Designing an antibody Fv against a DUF1858 protein

A lysine on a helix sits in the middle of this site on the DUF1858 domain-containing protein from Bacteroidales, with a histidine and several arginines nearby. The binder is an antibody Fv, numbered sequentially along each chain. All structures and binding changes described here come from computation, and none has been observed in an experiment.

Target: MSINKYTPIHRVLTTYPQLIHRLVKRDSRYVSLINPVSTCTLGHCTTIESIAFTVGDDMETLLTYLKGEMEREDIQFKY

Starting design: VH: QITLKESGPTLVKPTQTLTLTCTFSGFSLDDDDVDVSWIRQPPGKALEWLALIFYDDRTRNNPSLKSRLTVTKDTSKNQVVLTMTNMDPVDTATYYCAREDRSGGLSYWGQGTLVTVSS VL: DIQMTQSPSSLSTSVGDRVTITCRASQGIIRLLAWYQQKPGKAPKLLIYEASNLESGVASRFSGSGSGTDFTFTISSLQPEDVATYFCQQIAGNAYTFGQGTKLEIK

The predicted pose of the binder on its target:
Amino acid sequence: MSINKYTPIHRVLTTYPQLIHRLVKRDSRYVSLINPVSTCTLGHCTTIESIAFTVGDDMETLLTYLKGEMEREDIQFKY
Amino acid sequence: QITLKESGPTLVKPTQTLTLTCTFSGFSLDDDDVDVSWIRQPPGKALEWLALIFYDDRTRNNPSLKSRLTVTKDTSKNQVVLTMTNMDPVDTATYYCAREDRSGGLSYWGQGTLVTVSS
Amino acid sequence: DIQMTQSPSSLSTSVGDRVTITCRASQGIIRLLAWYQQKPGKAPKLLIYEASNLESGVASRFSGSGSGTDFTFTISSLQPEDVATYFCQQIAGNAYTFGQGTKLEIK
Repeated sequence: MSINKYTPIHRVLTTYPQLIHRLVKRDSRYVSLINPVSTCTLGHCTTIESIAFTVGDDMETLLTYLKGEMEREDIQFKY
Repeated sequence: QITLKESGPTLVKPTQTLTLTCTFSGFSLDDDDVDVSWIRQPPGKALEWLALIFYDDRTRNNPSLKSRLTVTKDTSKNQVVLTMTNMDPVDTATYYCAREDRSGGLSYWGQGTLVTVSS
Repeated sequence: DIQMTQSPSSLSTSVGDRVTITCRASQGIIRLLAWYQQKPGKAPKLLIYEASNLESGVASRFSGSGSGTDFTFTISSLQPEDVATYFCQQIAGNAYTFGQGTKLEIK
């Protein structure tokens, strides 16, 4: 899938559930913010830009990291 | 076949620095995205996580031991090295290296090496 | 950092019995918890990752459940070879702390 700063983080993490532990492992500031229930409420989902801003992370760094991890998952693991 | 093996001294005197090496076979630290942890276990006691080195060479140390621990990687030798300063008899334990596959758990462990710290 | 409270500290039960071990995290860790088995003189062995996923080659009598702060490890029917110490580990915080362990014996 293709992503940008407006992509809901929930959409990434439901498509690539192994990224949950990798994101938290790389930056533990995300542990309280990426619970699927807490990031999507009543159809409103926090974006990649918003979650990076909330923890004080660099959005472009986060986006680049997620793209890299998604690419590795597509090569190493199939669904 | 993936294997890990700890090597280093088995007897260390108080205040000395311990250096342990984890040597990897069956994969390359240079080619694979793996993270390596050091864990210790005093005889008859619980496991204690010590430190982690990420595939991209970032490190993370147990905060209670932070200033004493250094973890480095030597990809040309396929090795990860733990250095622990100012050893004390309470640091007597079996020391393990372990690696995480992409599964989110420590899938591969070395056999462990007992390090005794005594005067 | 995140503390893990594991209970019971020891357990003695009979072959064929259901065994339940619990871990509680001091804060929410999603499902970022692993369970390990350790036999005397041996390195720990990963049984379960991400709270409920069986590691390859692990017997189906082992299972895990939970999310957030409360996690359960179950052996559906205890076998003699399951005599060991069991540890949980969280991988959500800055330090990857273990529970204190549960020593499992057959009475």

That lysine, target K25, starts out forming salt bridges with VH D35 and VH E100. Binder residues carry a VH or VL label, and unlabelled residues belong to the target. Each candidate is compared with the parent, the best design so far.

Candidate 1. Is VH D33->E/E100->R affinity-enhancing, affinity-reducing or affinity-neutral? Result: predicted to be strongly affinity-reducing. In the parent, VH D33 pairs with R72, while VH E100 pairs with K25 and hydrogen-bonds to H21. The candidate cannot be placed reliably. An arginine facing K25 would plausibly repel it, though the two substitutions are not separated here.

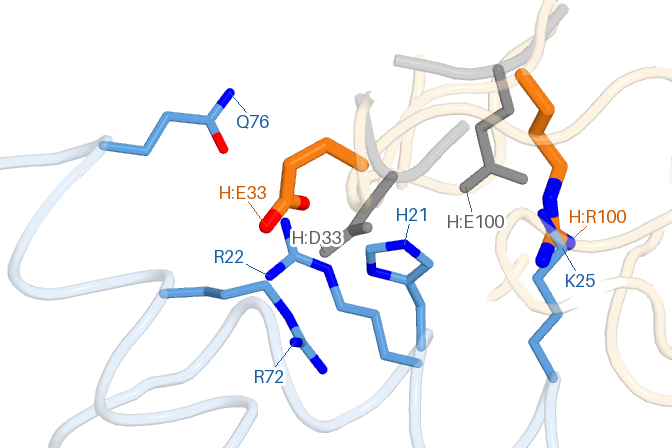
VH D33->E/E100->R laid onto the parent's pose near H21, K25 and R72, with old side chains gray, new ones orange and target residues blue. Each close-up shows one of several predicted models, with close polar atoms joined by dashes; the text goes by what most predictions agree on, which may be fewer bonds.

Candidate 2. For binding, is VH F54->Y/VL I30->V an upgrade or a downgrade? Result: a predicted downgrade. The parent rests VH F54 against K25 and VL I30 against V31 and I34. One substitution adds a hydroxyl and the other trims a hydrophobic side chain, but without a trustworthy pose the cause stays open.

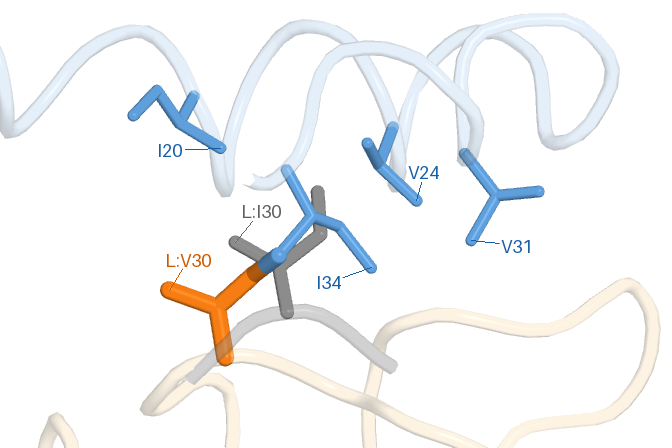
VL I30->V beside target I20, V24, V31 and I34.

Candidate 3. What happens to binding with VH D33->E/VL L32->M? Result: it is predicted to go up, and this becomes the parent. VH E33 keeps the salt bridge to R72, with less packing. VL M32, in CDR-L1, retains H21 and V24 and also reaches K25, while VL I30 shifts from V31 to H21. Methionine's longer, flexible chain may follow the helix better, although either substitution could contribute.

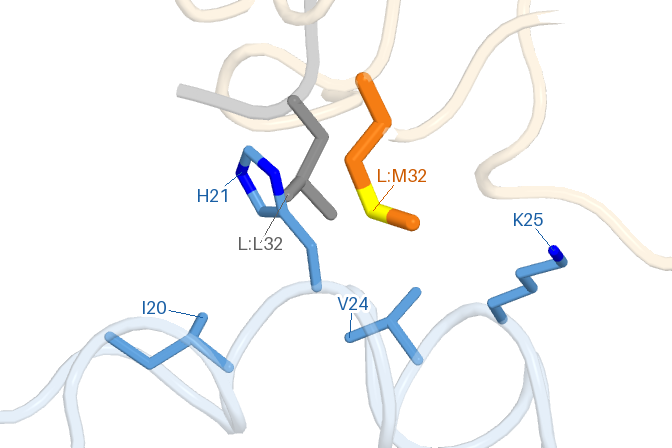
VL L32->M beside target H21, V24 and K25.

Candidate 4. What is the expected effect of VH E33->D/VL I30->L? Result: binding is expected to stay about the same, so the parent is kept. Either acid at VH 33 pairs with R72, and either hydrophobic residue at VL 30 lies against H21, so these conservative swaps seem to do the same jobs.

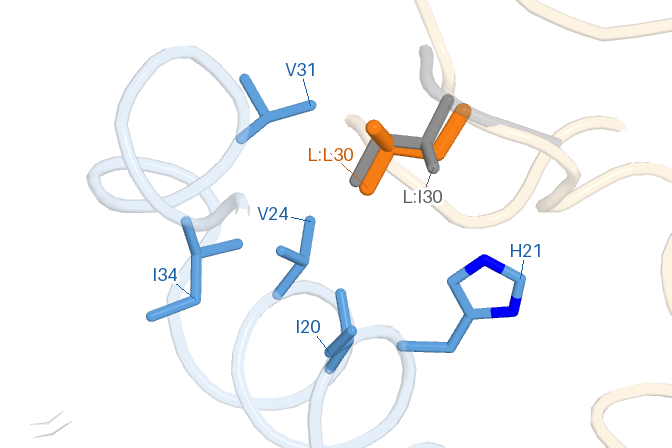
VL I30->L near target H21, V24, V31 and I34.

Candidate 5. How would you categorise the effect of VL I91->D on affinity? Result: affinity-enhancing in the model, and carried forward. The isoleucine in CDR-L3 only grazes K25, whereas aspartate forms a salt bridge with it, hydrogen-bonds to H21 and packs against both. A small acid appears to suit this polar, basic spot, even though VH D35 gives up its own bridge to K25.

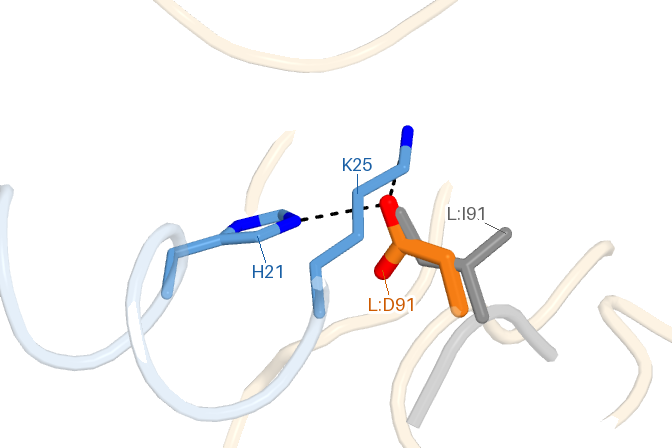
VL I91->D beside target H21 and K25.

Candidate 6. Is VH R102->E/VL N94->H a step up or down for binding? Result: a predicted step down. VH R102, in CDR-H3, lies near the like charges of R22 and R72, yet packs against R72 and bonds with E73 and Q76. Glutamate pairs with both arginines but loses that packing and approaches the negative E73. VL H94 also drops the asparagine's hydrogen bond to S28, so the cost may be shared.

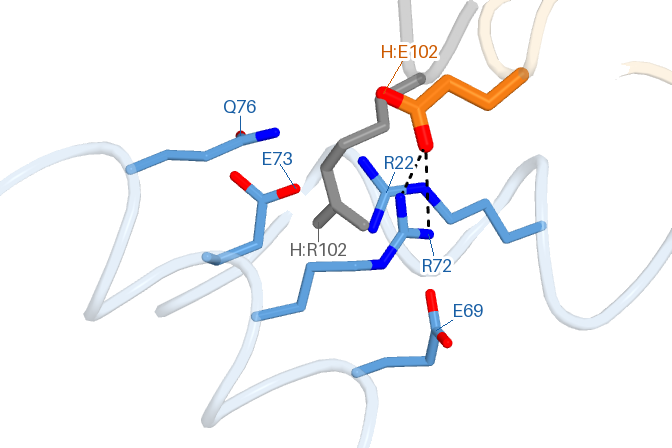
VH R102->E among target R22, R72, E73 and Q76.

Candidate 7. Where does binding go with VH R102->D alone? Result: it goes down in the prediction. Aspartate also bridges to R22 and R72, but forfeits the arginine's packing and its bonds to E73 and Q76. VH Y55 comes off R72 as well. On this patch of mixed charge, new salt bridges apparently do not repay the lost fit.

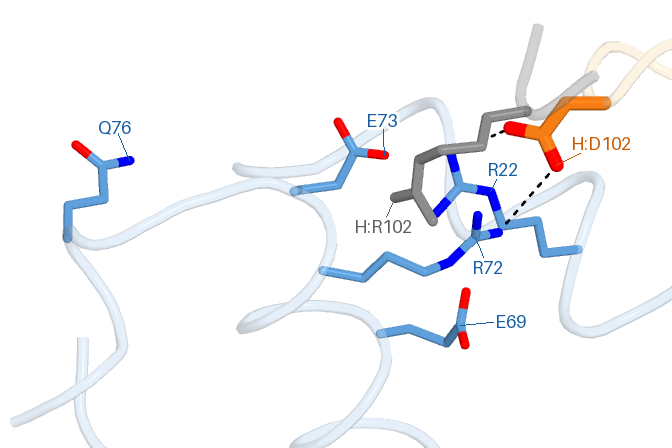
VH R102->D among target R22, E69, R72 and E73.

Candidate 8. Does VH R60->G/E100->W enhance affinity, reduce it or leave it alone? Result: a large predicted reduction. In the parent, VH R60 hydrogen-bonds to the backbone of K25 and R26, and VH E100 pairs with K25. No dependable pose emerges, but glycine has no side chain to make those bonds and tryptophan has no charge to offer the lysine. Either loss could matter.

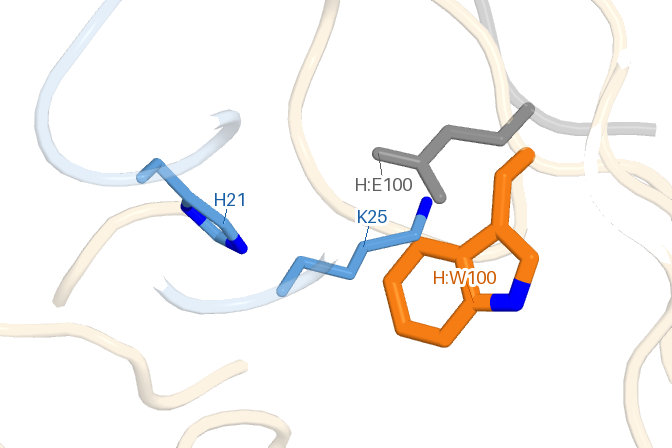
VH E100->W beside target H21 and K25.

Candidate 9. Is VH R60->W an upgrade or a downgrade? Result: a large downgrade in computed binding. The candidate's placement is uncertain, but this single substitution points to the importance of the CDR-H2 arginine. A rigid indole probably cannot reproduce its hydrogen bonds to the target backbone.

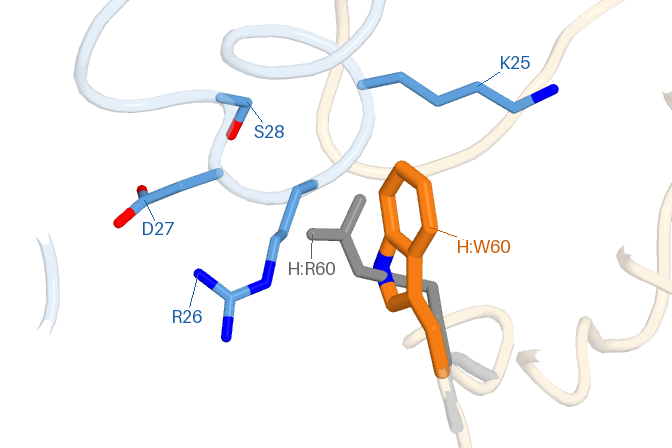
VH R60->W laid onto the parent's pose near target K25, R26, D27 and S28.

Candidate 10. What happens to binding with VH R102->Y/G104->F? Result: it is predicted to rise, and both substitutions enter the parent. VH Y102 gives up the E73 salt bridge but packs against R22, R72 and Q76, hydrogen-bonding to Q76 and, through its backbone, to R22. VH F104 reaches F77, where glycine merely brushed H21. Relief of charge repulsion and added aromatic packing may both help.

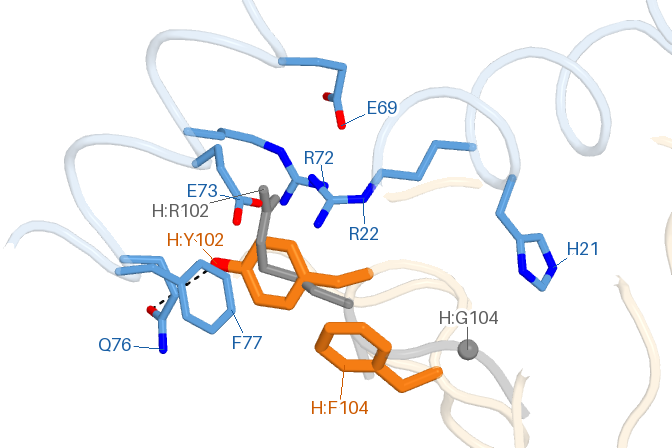
VH R102->Y/G104->F with target R22, R72, Q76 and F77.

Candidate 11. In short, what should VL D91->G/Y96->L do to binding? Result: it is expected to diminish binding greatly. VL G91 loses the aspartate's bonds to H21 and K25, and VL L96 loses the tyrosine's packing and hydrogen bond to the K25 backbone. VH D35 regains its bridge to K25, which seems too little compensation.

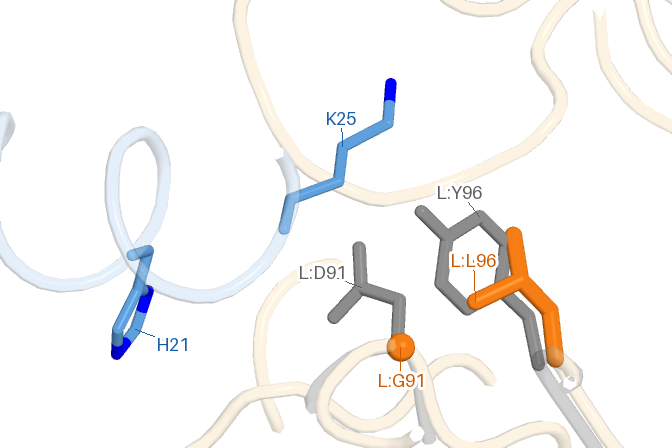
VL D91->G/Y96->L beside target H21 and K25.

Candidate 12. Would you class VH F104->V as affinity-enhancing, affinity-reducing or affinity-neutral? Result: sharply affinity-reducing, as modelled. Phenylalanine lies against F77, while valine makes no lasting contact with the target. Being hydrophobic is apparently insufficient here without the ring's reach.

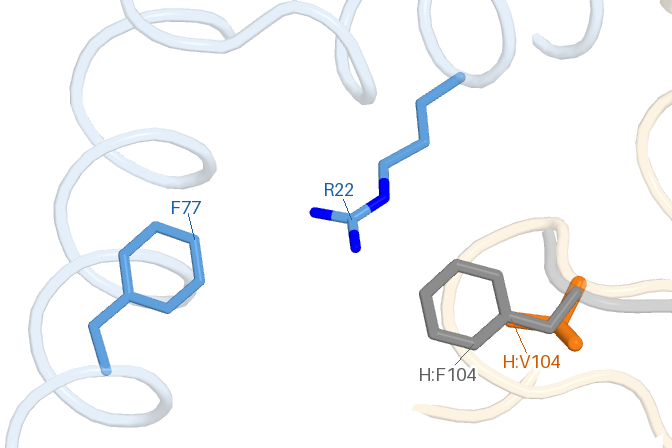
VH F104->V near target R22 and F77.

Candidate 13. Does VH D56->E/VL M32->L upgrade or downgrade binding? Result: a large predicted downgrade. VH E56 keeps the charge but loses the salt bridge to R26, perhaps because its extra length misplaces the carboxylate. VL L32 still touches H21 and V24 but no longer K25. Packing of VH F54 on R26 and VH Y102 on R22 also disappears, and neither substitution can be blamed alone.

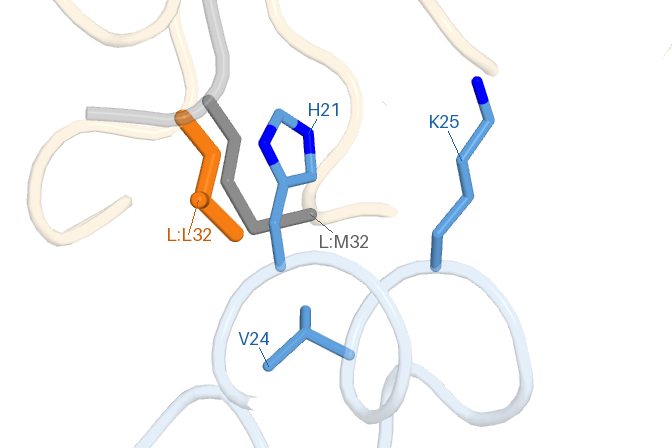
VL M32->L beside target H21, V24 and K25.

Candidate 14. What becomes of binding with VH L52->I/Y102->H? Result: it is predicted to stay put, and the parent stands. Both residues at VH 52 only skim K25. VH H102 packs less widely than tyrosine but stays against R22 and hydrogen-bonds to R72 and Q76, which may even out the exchange.

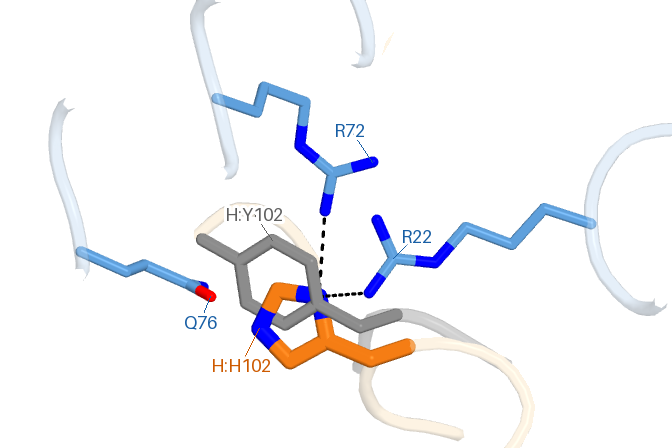
VH Y102->H among target R22, R72 and Q76.

Candidate 15. What effect would you expect from VH R58->W/Y102->Q? Result: essentially no change in predicted binding, so neither is kept. VH W58 preserves the packing against R26 while removing a like charge. VH Q102 retains only its packing against R22. A gain may offset a loss, or both substitutions may matter little.

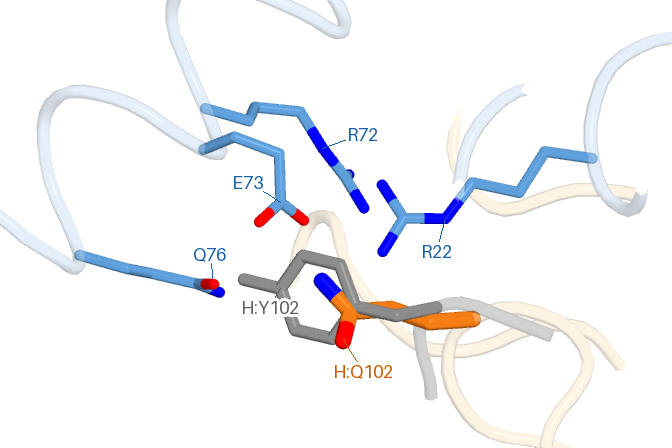
VH Y102->Q among target R22, R72, E73 and Q76.

The best design overall is candidate 10, which carries VH D33->E/R102->Y/G104->F and VL L32->M/I91->D. Its predicted binding is far better than the starting design's, and its interface is modelled with moderate confidence.

Final design: VH: QITLKESGPTLVKPTQTLTLTCTFSGFSLDDDEVDVSWIRQPPGKALEWLALIFYDDRTRNNPSLKSRLTVTKDTSKNQVVLTMTNMDPVDTATYYCAREDYSFGLSYWGQGTLVTVSS VL: DIQMTQSPSSLSTSVGDRVTITCRASQGIIRMLAWYQQKPGKAPKLLIYEASNLESGVASRFSGSGSGTDFTFTISSLQPEDVATYFCQQDAGNAYTFGQGTKLEIK

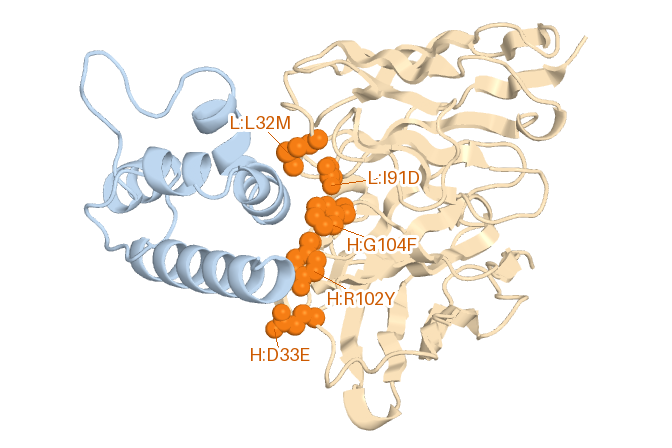
The final complex, with the target pale blue, the binder pale orange and side chains that differ from the start as orange spheres.

The predictions favor a binder that surrounds target K25 and H21, with acids at VH 100 and VL 91 and packing from VH F54, VL M32 and VL Y96. They also favor arginine at VH 60 for the target backbone, aspartate at VH 56 for R26, either acid at VH 33 for R72, and phenylalanine at VH 104 for F77. Of these, VL 91, VH 60 and VH 104 are supported by single substitutions, and the rest by paired ones. VH 102 suits tyrosine and appears to tolerate histidine or glutamine. The changes to avoid are an acid at VH 102, a small residue at VH 104, tryptophan at VH 60, and removal of the acids at VH 100 and VL 91 that face K25.